Fitting a minibinder to a bacterial cupin domain

The surface this binder covers is made mostly of beta strands, with aromatic, aliphatic and polar side chains and a few adjoining loop residues. It belongs to a bacterial quercetin 2,3-dioxygenase C-terminal cupin domain-containing protein.

Target sequence: MTVQQDARLYSLLLERDQEVVYELRADRHAWVQVARGAVTLDGQPLWQSDGAAVSEQSSLRFIGIEPAEVLVFDLR

The starting minibinder, 69 residues long: RRHMEIVRGLDAGPAAELLRNPEGIPLEDLSPETLDFFIRFFREQAEREPDPETQRILYDVLAALEAAQ

Co-folded model of the target and the binder:
């Protein structure tokens, strides 16, 4: 039986002004989904309901604008 | 990089496990209700996404969720 997907879901909880760095391995991409609150991602604001497609990067640097929950779908 | 309109009502239960697991959680470990929610959500978002590159990534999320059922 072949596992079709090498995919994981991370839930990041951030307080206001808290920095969380998520490491994305080379050759992977991610979908970032703000489920609650707001954060910056690499300096770009993402409000509630915003998502972002991310390709091949070493780090995703999140900083909370307000208490937030961010989902990271880490994909091959 | 794209903006998406989304997401209300995500169940916090899996979040507790994700916070304690630095490698994240495999999609297969999500409850059937959570998988169904994400499948419907990402299908709708992907169908409405005008940017082809972003749409492809959303379909990749959807395919991973469907494989995890």
């Amino acid at each position: 039986m072949t596992v079709q997907q090498d995919a994981r879901l991370y839930s990041l909880l951030l307080e206001r002004d808290q920095e969380v760095v998520y490491e994305l391995r080379a050759d992977r991409h991610a979908w970032v989904q703000v489920a609650r609150g707001a954060v910056t991602l690499d300096g770009q604001p993402l409000w509630q309901s915003d998502g972002a497609a991310v390709s091949e990067q070493s780090s995703l640097r999140f900083i909370g604008i307000e208490p937030a929950e961010v989902l990271v779908f880490d994909l091959r | 990089r794209r903006h998406m309109e989304i997401v209300r009502g995500l169940d916090a239960g899996p979040a507790a496990e994700l916070l304690r697991n630095p490698e994240g959680i495999p999609l297969e470990d999500l409850s059937p209700e959570t998988l169904d929610f994400f499948i419907r959500f990402f299908r709708e978002q992907a169908e409405r996404e005008p940017d082809p590159e972003t749409q492809r990534i959303l379909y990749d999320v959807l395919a991973a969720l469907e494989a995890a059922q």

Every structure and every effect on binding described here is computed rather than measured. Each step makes one or more replacements in the reference, meaning the best design so far, and is judged against it. Residues belong to the binder unless they are identified as the target's.

Would R8->K make the binder better? Probably not; predicted binding looks unchanged. In the binder's strand, arginine has no lasting contact with the target, whereas lysine forms a salt bridge with target D50. The pairing may only repay the cost of taking both charges away from water. The starting design remains the reference.

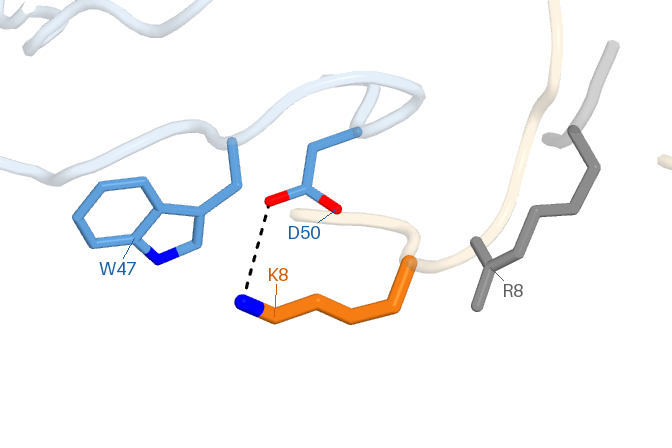
R8->K near target W47 and D50, with the old binder overlaid on the new pose, the old side chain gray, the new one orange and target residues blue. Each close-up shows one of several predicted models, with close polar atoms joined by dashes; the text counts only contacts that most of the models share.

Does F38->M give a stronger binder, a weaker one, or no change? A weaker one, by prediction. From the second helix, F38 rests against target L9, L71 and F73, but methionine reaches only target F73. Nearby, L27 moves from target A7 to target L9. A broad, rigid ring probably spans this hydrophobic patch better than a thin, flexible chain, and F38 stays.

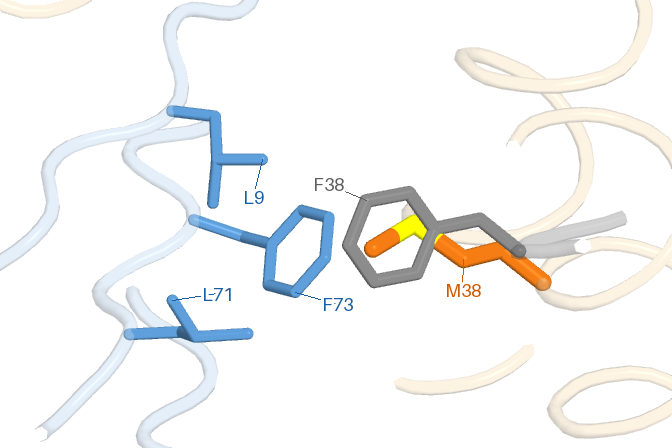
F38->M beside target L9, L71 and F73.

Is E23->G likely to harm binding? No, it is predicted to be neutral. The loop residue E23 has hydrogen bonds involving backbone with target R8 and Y10, while glycine only grazes them. Those bonds seem dispensable, but with nothing gained the replacement is not kept.

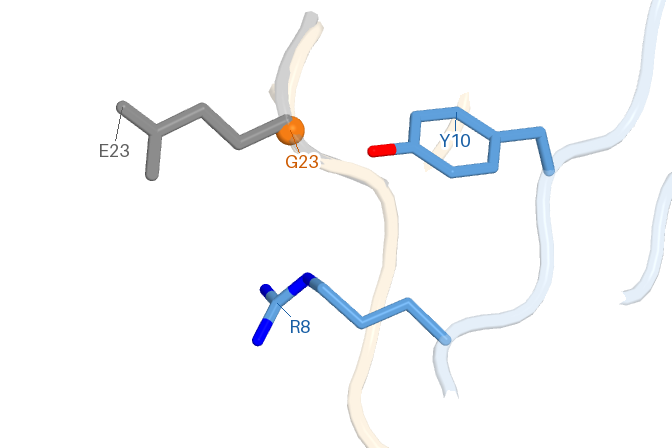
E23->G beside target R8 and Y10.

Is L19->V + E23->S + L27->T tolerated without loss of affinity? Yes, modelled affinity is about the same. All three lie in loops. Valine brushes target S11, as leucine does, and also target L71. Serine gives up the hydrogen bonds of E23, while threonine stays against target A7 and adds a backbone hydrogen bond to it. Gains and losses may cancel, or each may be small. The reference stands.

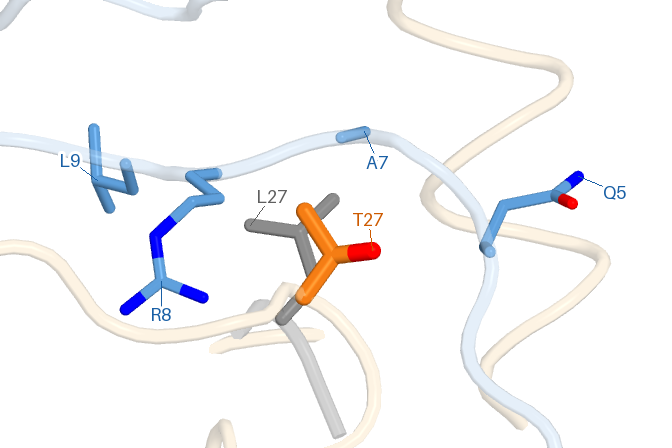
L27->T among target Q5, A7, R8 and L9.

A quick check on I25->P: gain, loss, or wash? A predicted loss. The backbone of loop residue I25 is hydrogen-bonded to that of target L9. Proline has no amide hydrogen and restricts the loop's shape, either of which could explain why this bond disappears. G24 also loses its bond to target R8, and L27 slides from target A7 to target L9. I25 is retained.

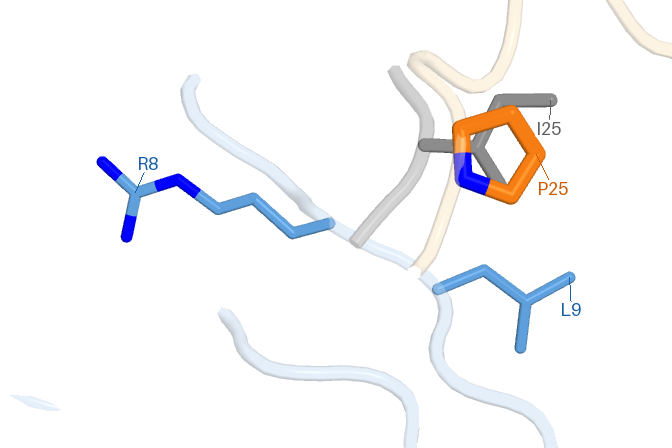
I25->P beside target R8 and L9.

If we swap in L18->R + E23->R + E28->D, does the binder hold the target any differently? Not really; the computed hold is much as before. L18, in the first helix, lies against target L9 and S11, where arginine finds no steady partner. In the loop, R23 only skims target R8 and Y10, and D28 comes just within reach of target Q4, which E28 does not. A new backbone hydrogen bond from L19 to target S11 may offset the losses. None of the three is kept.

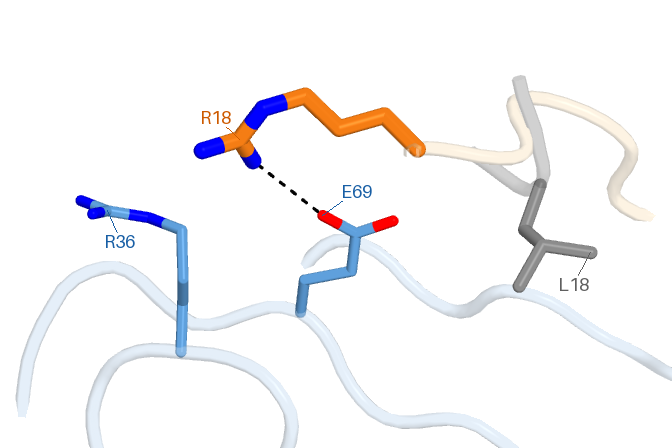
L18->R with target R36 and E69, the old binder overlaid on the new pose.

Would I25->M + F38->L + F41->Y make the binder better? Probably not; the prediction is worse. Methionine preserves the backbone bond to target L9. In the second helix, tyrosine keeps the contact of F41 with target Q33 and adds a hydrogen bond, but L38 loses hold of target L9, L71 and F73. Given the result of F38->M, the missing ring is the likeliest cause, though this step does not isolate it. The set is dropped.

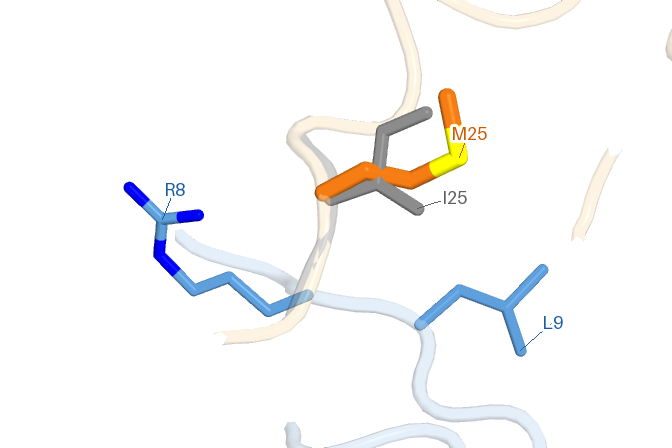
I25->M beside target R8 and L9.

Where does E5->Y belong: stronger binder, weaker binder, or no change? No change is predicted. E5, in the strand, has no steady contact, while tyrosine pairs its backbone with that of target A53. Such a bond makes no direct use of the ring, and the contacts do not explain why it brings no benefit. The reference keeps E5.

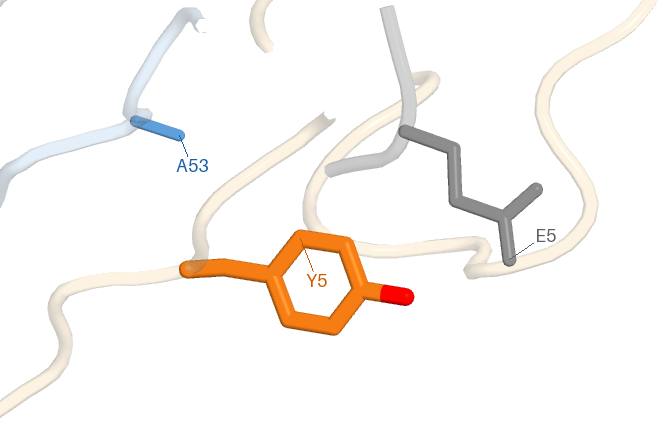
E5->Y beside target A53, the old binder overlaid on the new pose.

Is E5->Q + E23->V + V61->W likely to harm binding? Yes, the predicted harm is large. Glutamine gains the backbone bond to target A53, and V23 loses the hydrogen bonds of E23. In the third helix, V61 sits against target F73 and L75; tryptophan touches these plus target A30, W31 and D74. I57 comes away from target W31, although H3 gains bonds to target S55 and E56. The bulky indole may crowd the helix, or valine may suit the loop poorly; the two cannot be separated here. Despite the added contacts, the set is discarded.

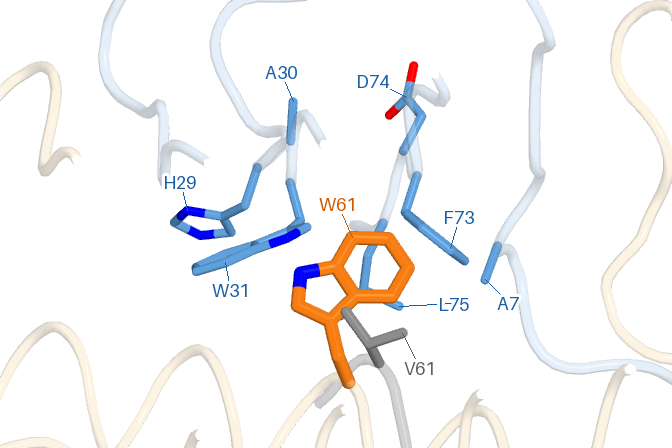
V61->W among target A7, H29, A30, W31, F73, D74 and L75.

Is F42->R tolerated without loss of affinity? No, modelled affinity falls sharply. F42, in the second helix, nestles against the rings of target W31 and F73. Arginine leaves both and hydrogen-bonds to target Q33. I57 also loses target W31, while M4 picks up target V54. A charged group is probably a poor substitute in this aromatic cluster, even with a hydrogen bond, so F42 stays.

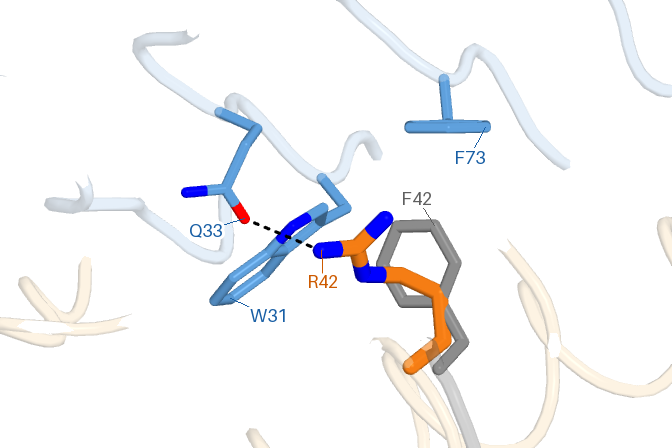
F42->R beside target W31, Q33 and F73.

Is D60->E a gain, a loss, or a wash? A wash, as computed. From the third helix, aspartate hardly reaches target H29 and L75, and the longer glutamate makes a hydrogen bond to target H29. Competition from water may leave that bond worth little. The reference is unchanged.

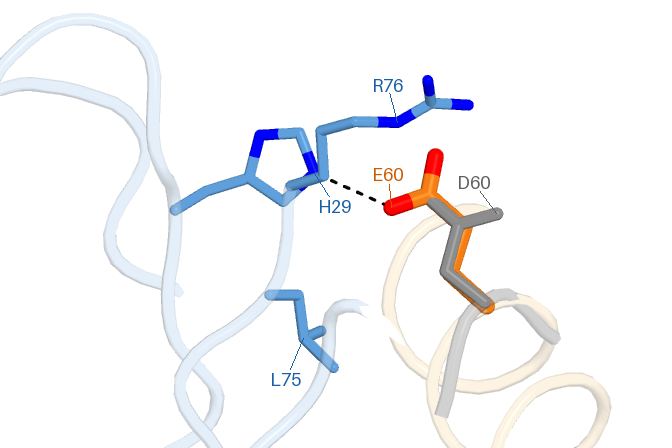
D60->E beside target H29, L75 and R76.

With R2->T + E5->Y + L27->E swapped in, does the binder hold on any differently? Yes, its predicted grip weakens. Near the chain's start, T2 faintly touches target Q57 where R2 has no steady partner, and Y5 again bonds to target A53. E27 leaves target A7 for target Y10, and the binder shifts. G24 and I25 lose their backbone bonds and I57 leaves target A53, while M4 meets target V54 and L19 meets target L71. R20 ends up near the like charge of target R36. Since E5->Y alone is neutral, a charge at the nonpolar site of L27 is a plausible but unproven cause. The set is not kept.

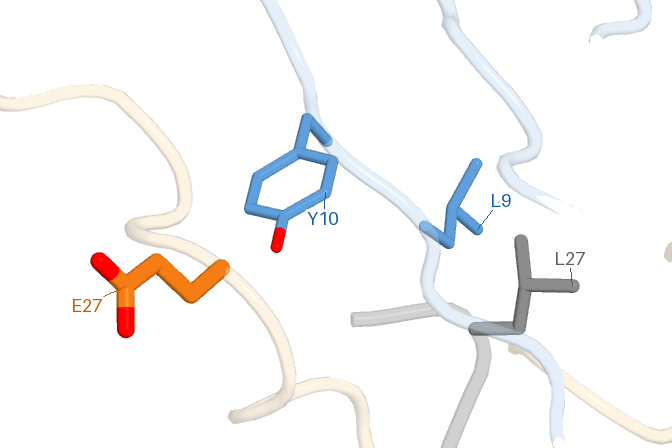
L27->E beside target L9 and Y10, the old binder overlaid on the new pose.

Would R8->K + P26->I + F38->L make the binder better? Probably not; it is predicted to be far worse. This time K8, like the arginine it replaces, has no steady contact, and L38 again loses the hydrophobic patch. In the loop, P26 leans on target R8, which isoleucine only grazes. G24 loses its bond to target R8, L27 moves from target A7 to target L9, and L30 leaves target L9. Losing proline's stiffness may compound the loss of the ring at position 38. All three are discarded.

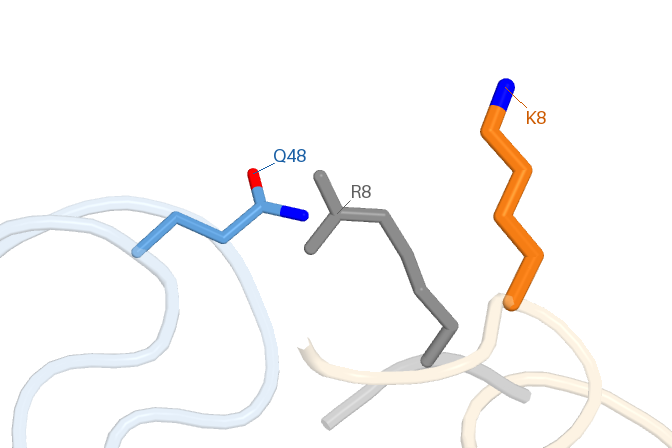
R8->K near target Q48.

Does E23->F sort as stronger, weaker, or unchanged? Much weaker, by prediction. E23 bonds to target R8 and Y10, but the phenylalanine variant cannot be placed reliably on the target, so it offers no contacts to interpret. Glycine gives up the same bonds harmlessly, which suggests that the trouble comes from a large hydrophobic group in this loop. The reference stands.

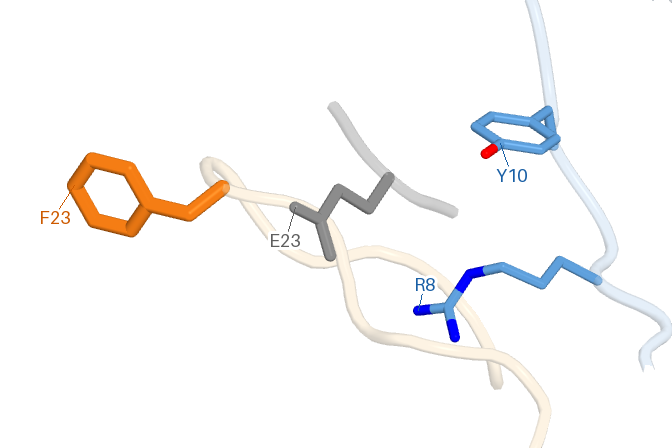
E23->F beside target R8 and Y10, the variant overlaid on the earlier design's pose.

Is L19->I likely to be harmful? No, it is expected to be neutral. Both isomers make only light contact with target S11, so branching at this loop position seems to matter little. Elsewhere H3 gains a hydrogen bond to target E56 and L10 meets target Q33, without a predicted benefit. L19 stays.

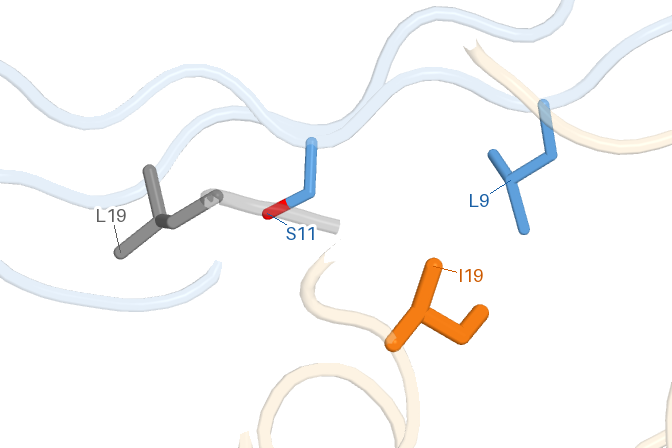
L19->I beside target L9 and S11, the old binder overlaid on the new pose.

Is E23->D tolerated without loss of affinity? Yes, and predicted affinity even improves. Aspartate gives up the bonds to target R8 and Y10 and merely brushes the latter, so its contacts do not explain the gain. A short, polar side chain common in turns may favor a useful loop shape. That would fit the tolerance of variants carrying glycine, serine or arginine here and the poor showing of those carrying valine or phenylalanine. The design with D23 becomes the reference.

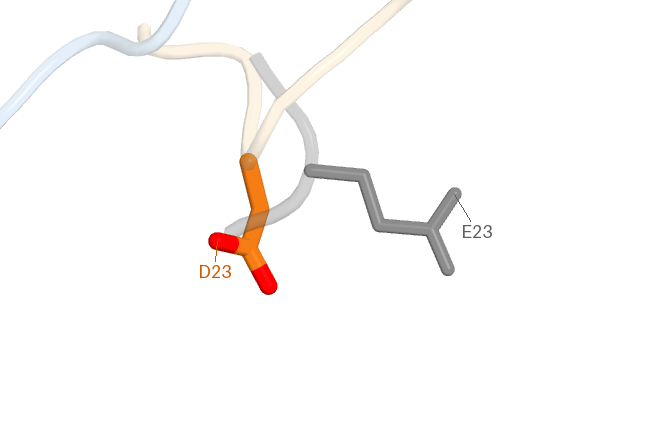
E23->D, the old binder overlaid on the new pose, with no target residue near enough to draw.

A quick check on M4->F + E5->N + V61->T: gain, loss, or wash? A predicted gain. In the new reference, M4 of the strand lies against target L41, Q44 and A52; phenylalanine keeps these and extends to target V54. E5 now has the backbone bond to target A53, and asparagine preserves it. Threonine, close to valine in size, stays on target F73 but leaves target L75. Fuller hydrophobic coverage by F4 is an attractive explanation, though no replacement is tested alone. All three join D23 in the reference.

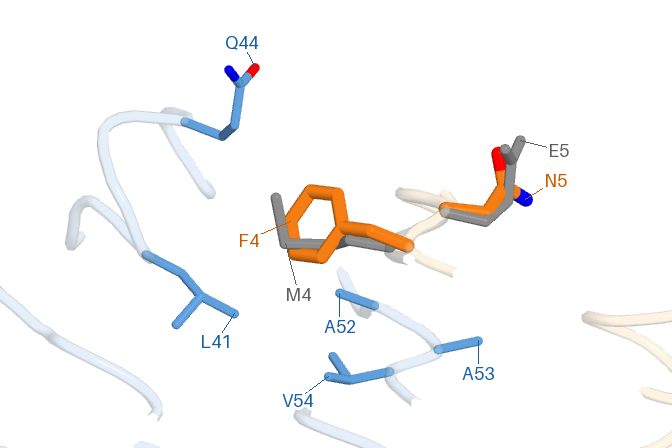
M4->F and E5->N among target L41, Q44, A52, A53 and V54.

If we swap in G24->S, does the binder hold the target any differently? Yes, its predicted hold is far poorer. G24 makes a backbone hydrogen bond to target R8, whereas the serine variant has no trustworthy bound arrangement. The loop may need backbone angles that glycine adopts easily, or may lack room for a side chain, but there are no contacts to decide the matter. G24 is retained.

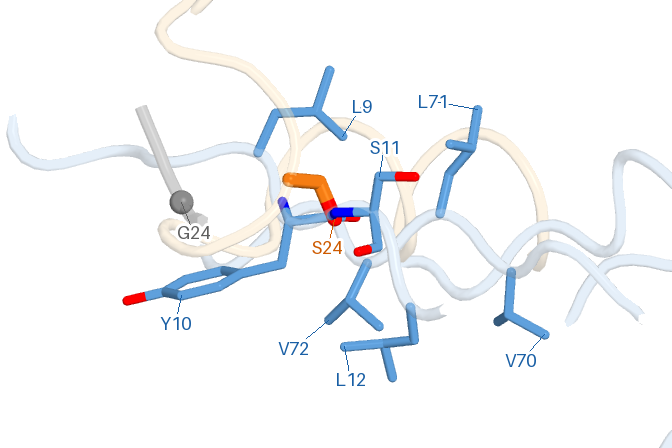
G24->S with target L9, Y10, S11, L12, V70, L71 and V72, the variant overlaid on the earlier design's pose.

Would L19->I + F41->M + L58->A make the binder better? Probably not; modelled binding is worse. L19 now touches target L9 and L71, and isoleucine keeps only the former. Methionine scarcely reaches target Q33, on which F41 rests. In the third helix, alanine still meets target W31, with less surface to offer than leucine. Thinner packing probably outweighs the new contacts of H3 with target E56, Q45 with target W31 and E53 with target S55, though the blame cannot be apportioned. The set is dropped.

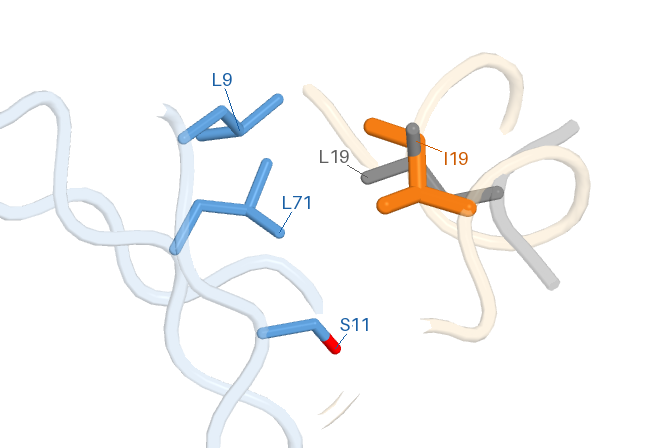
L19->I beside target L9, S11 and L71.

The best design overall carries M4->F + E5->N + E23->D + V61->T. It is predicted to bind better than the start, and its interface is modelled with confidence.

Final sequence: RRHFNIVRGLDAGPAAELLRNPDGIPLEDLSPETLDFFIRFFREQAEREPDPETQRILYDTLAALEAAQ

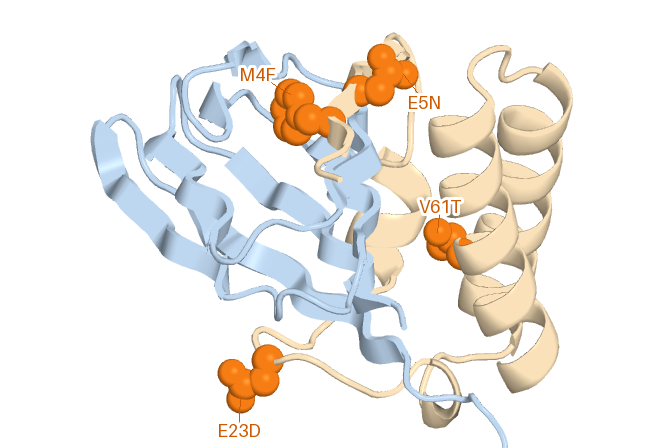
The whole final complex, with the target pale blue, the binder pale orange and the side chains that differ from the start as orange spheres.

For this target, the predictions favor a hydrophobic center with aromatic rings at binder positions 38 and 42: F38 over target L9, L71 and F73, and F42 against target W31 and F73. Around them, T54, I57 and L58 cover target W31, F41 rests on target Q33, and a compact residue such as threonine or valine fits position 61. The binder's strand pairs its backbone with target G51, A53 and S55. It accepts several side chains at position 5, and in the best design presents phenylalanine at position 4 to the patch around target L41 and V54.

Along target A7 to L9, the predictions favor a loop with aspartate at 23, glycine at 24, a backbone free to hydrogen-bond at 25 and an uncharged residue at 27. They disfavor phenylalanine at 23, serine at 24, proline at 25, loss of the ring at 38 and arginine at 42. Less certainly, because these come only in combinations, they disfavor tryptophan at 61, glutamate at 27 and slimmer side chains at 41 and 58. An extra salt bridge or hydrogen bond, as at positions 8 and 60, brings no predicted gain by itself.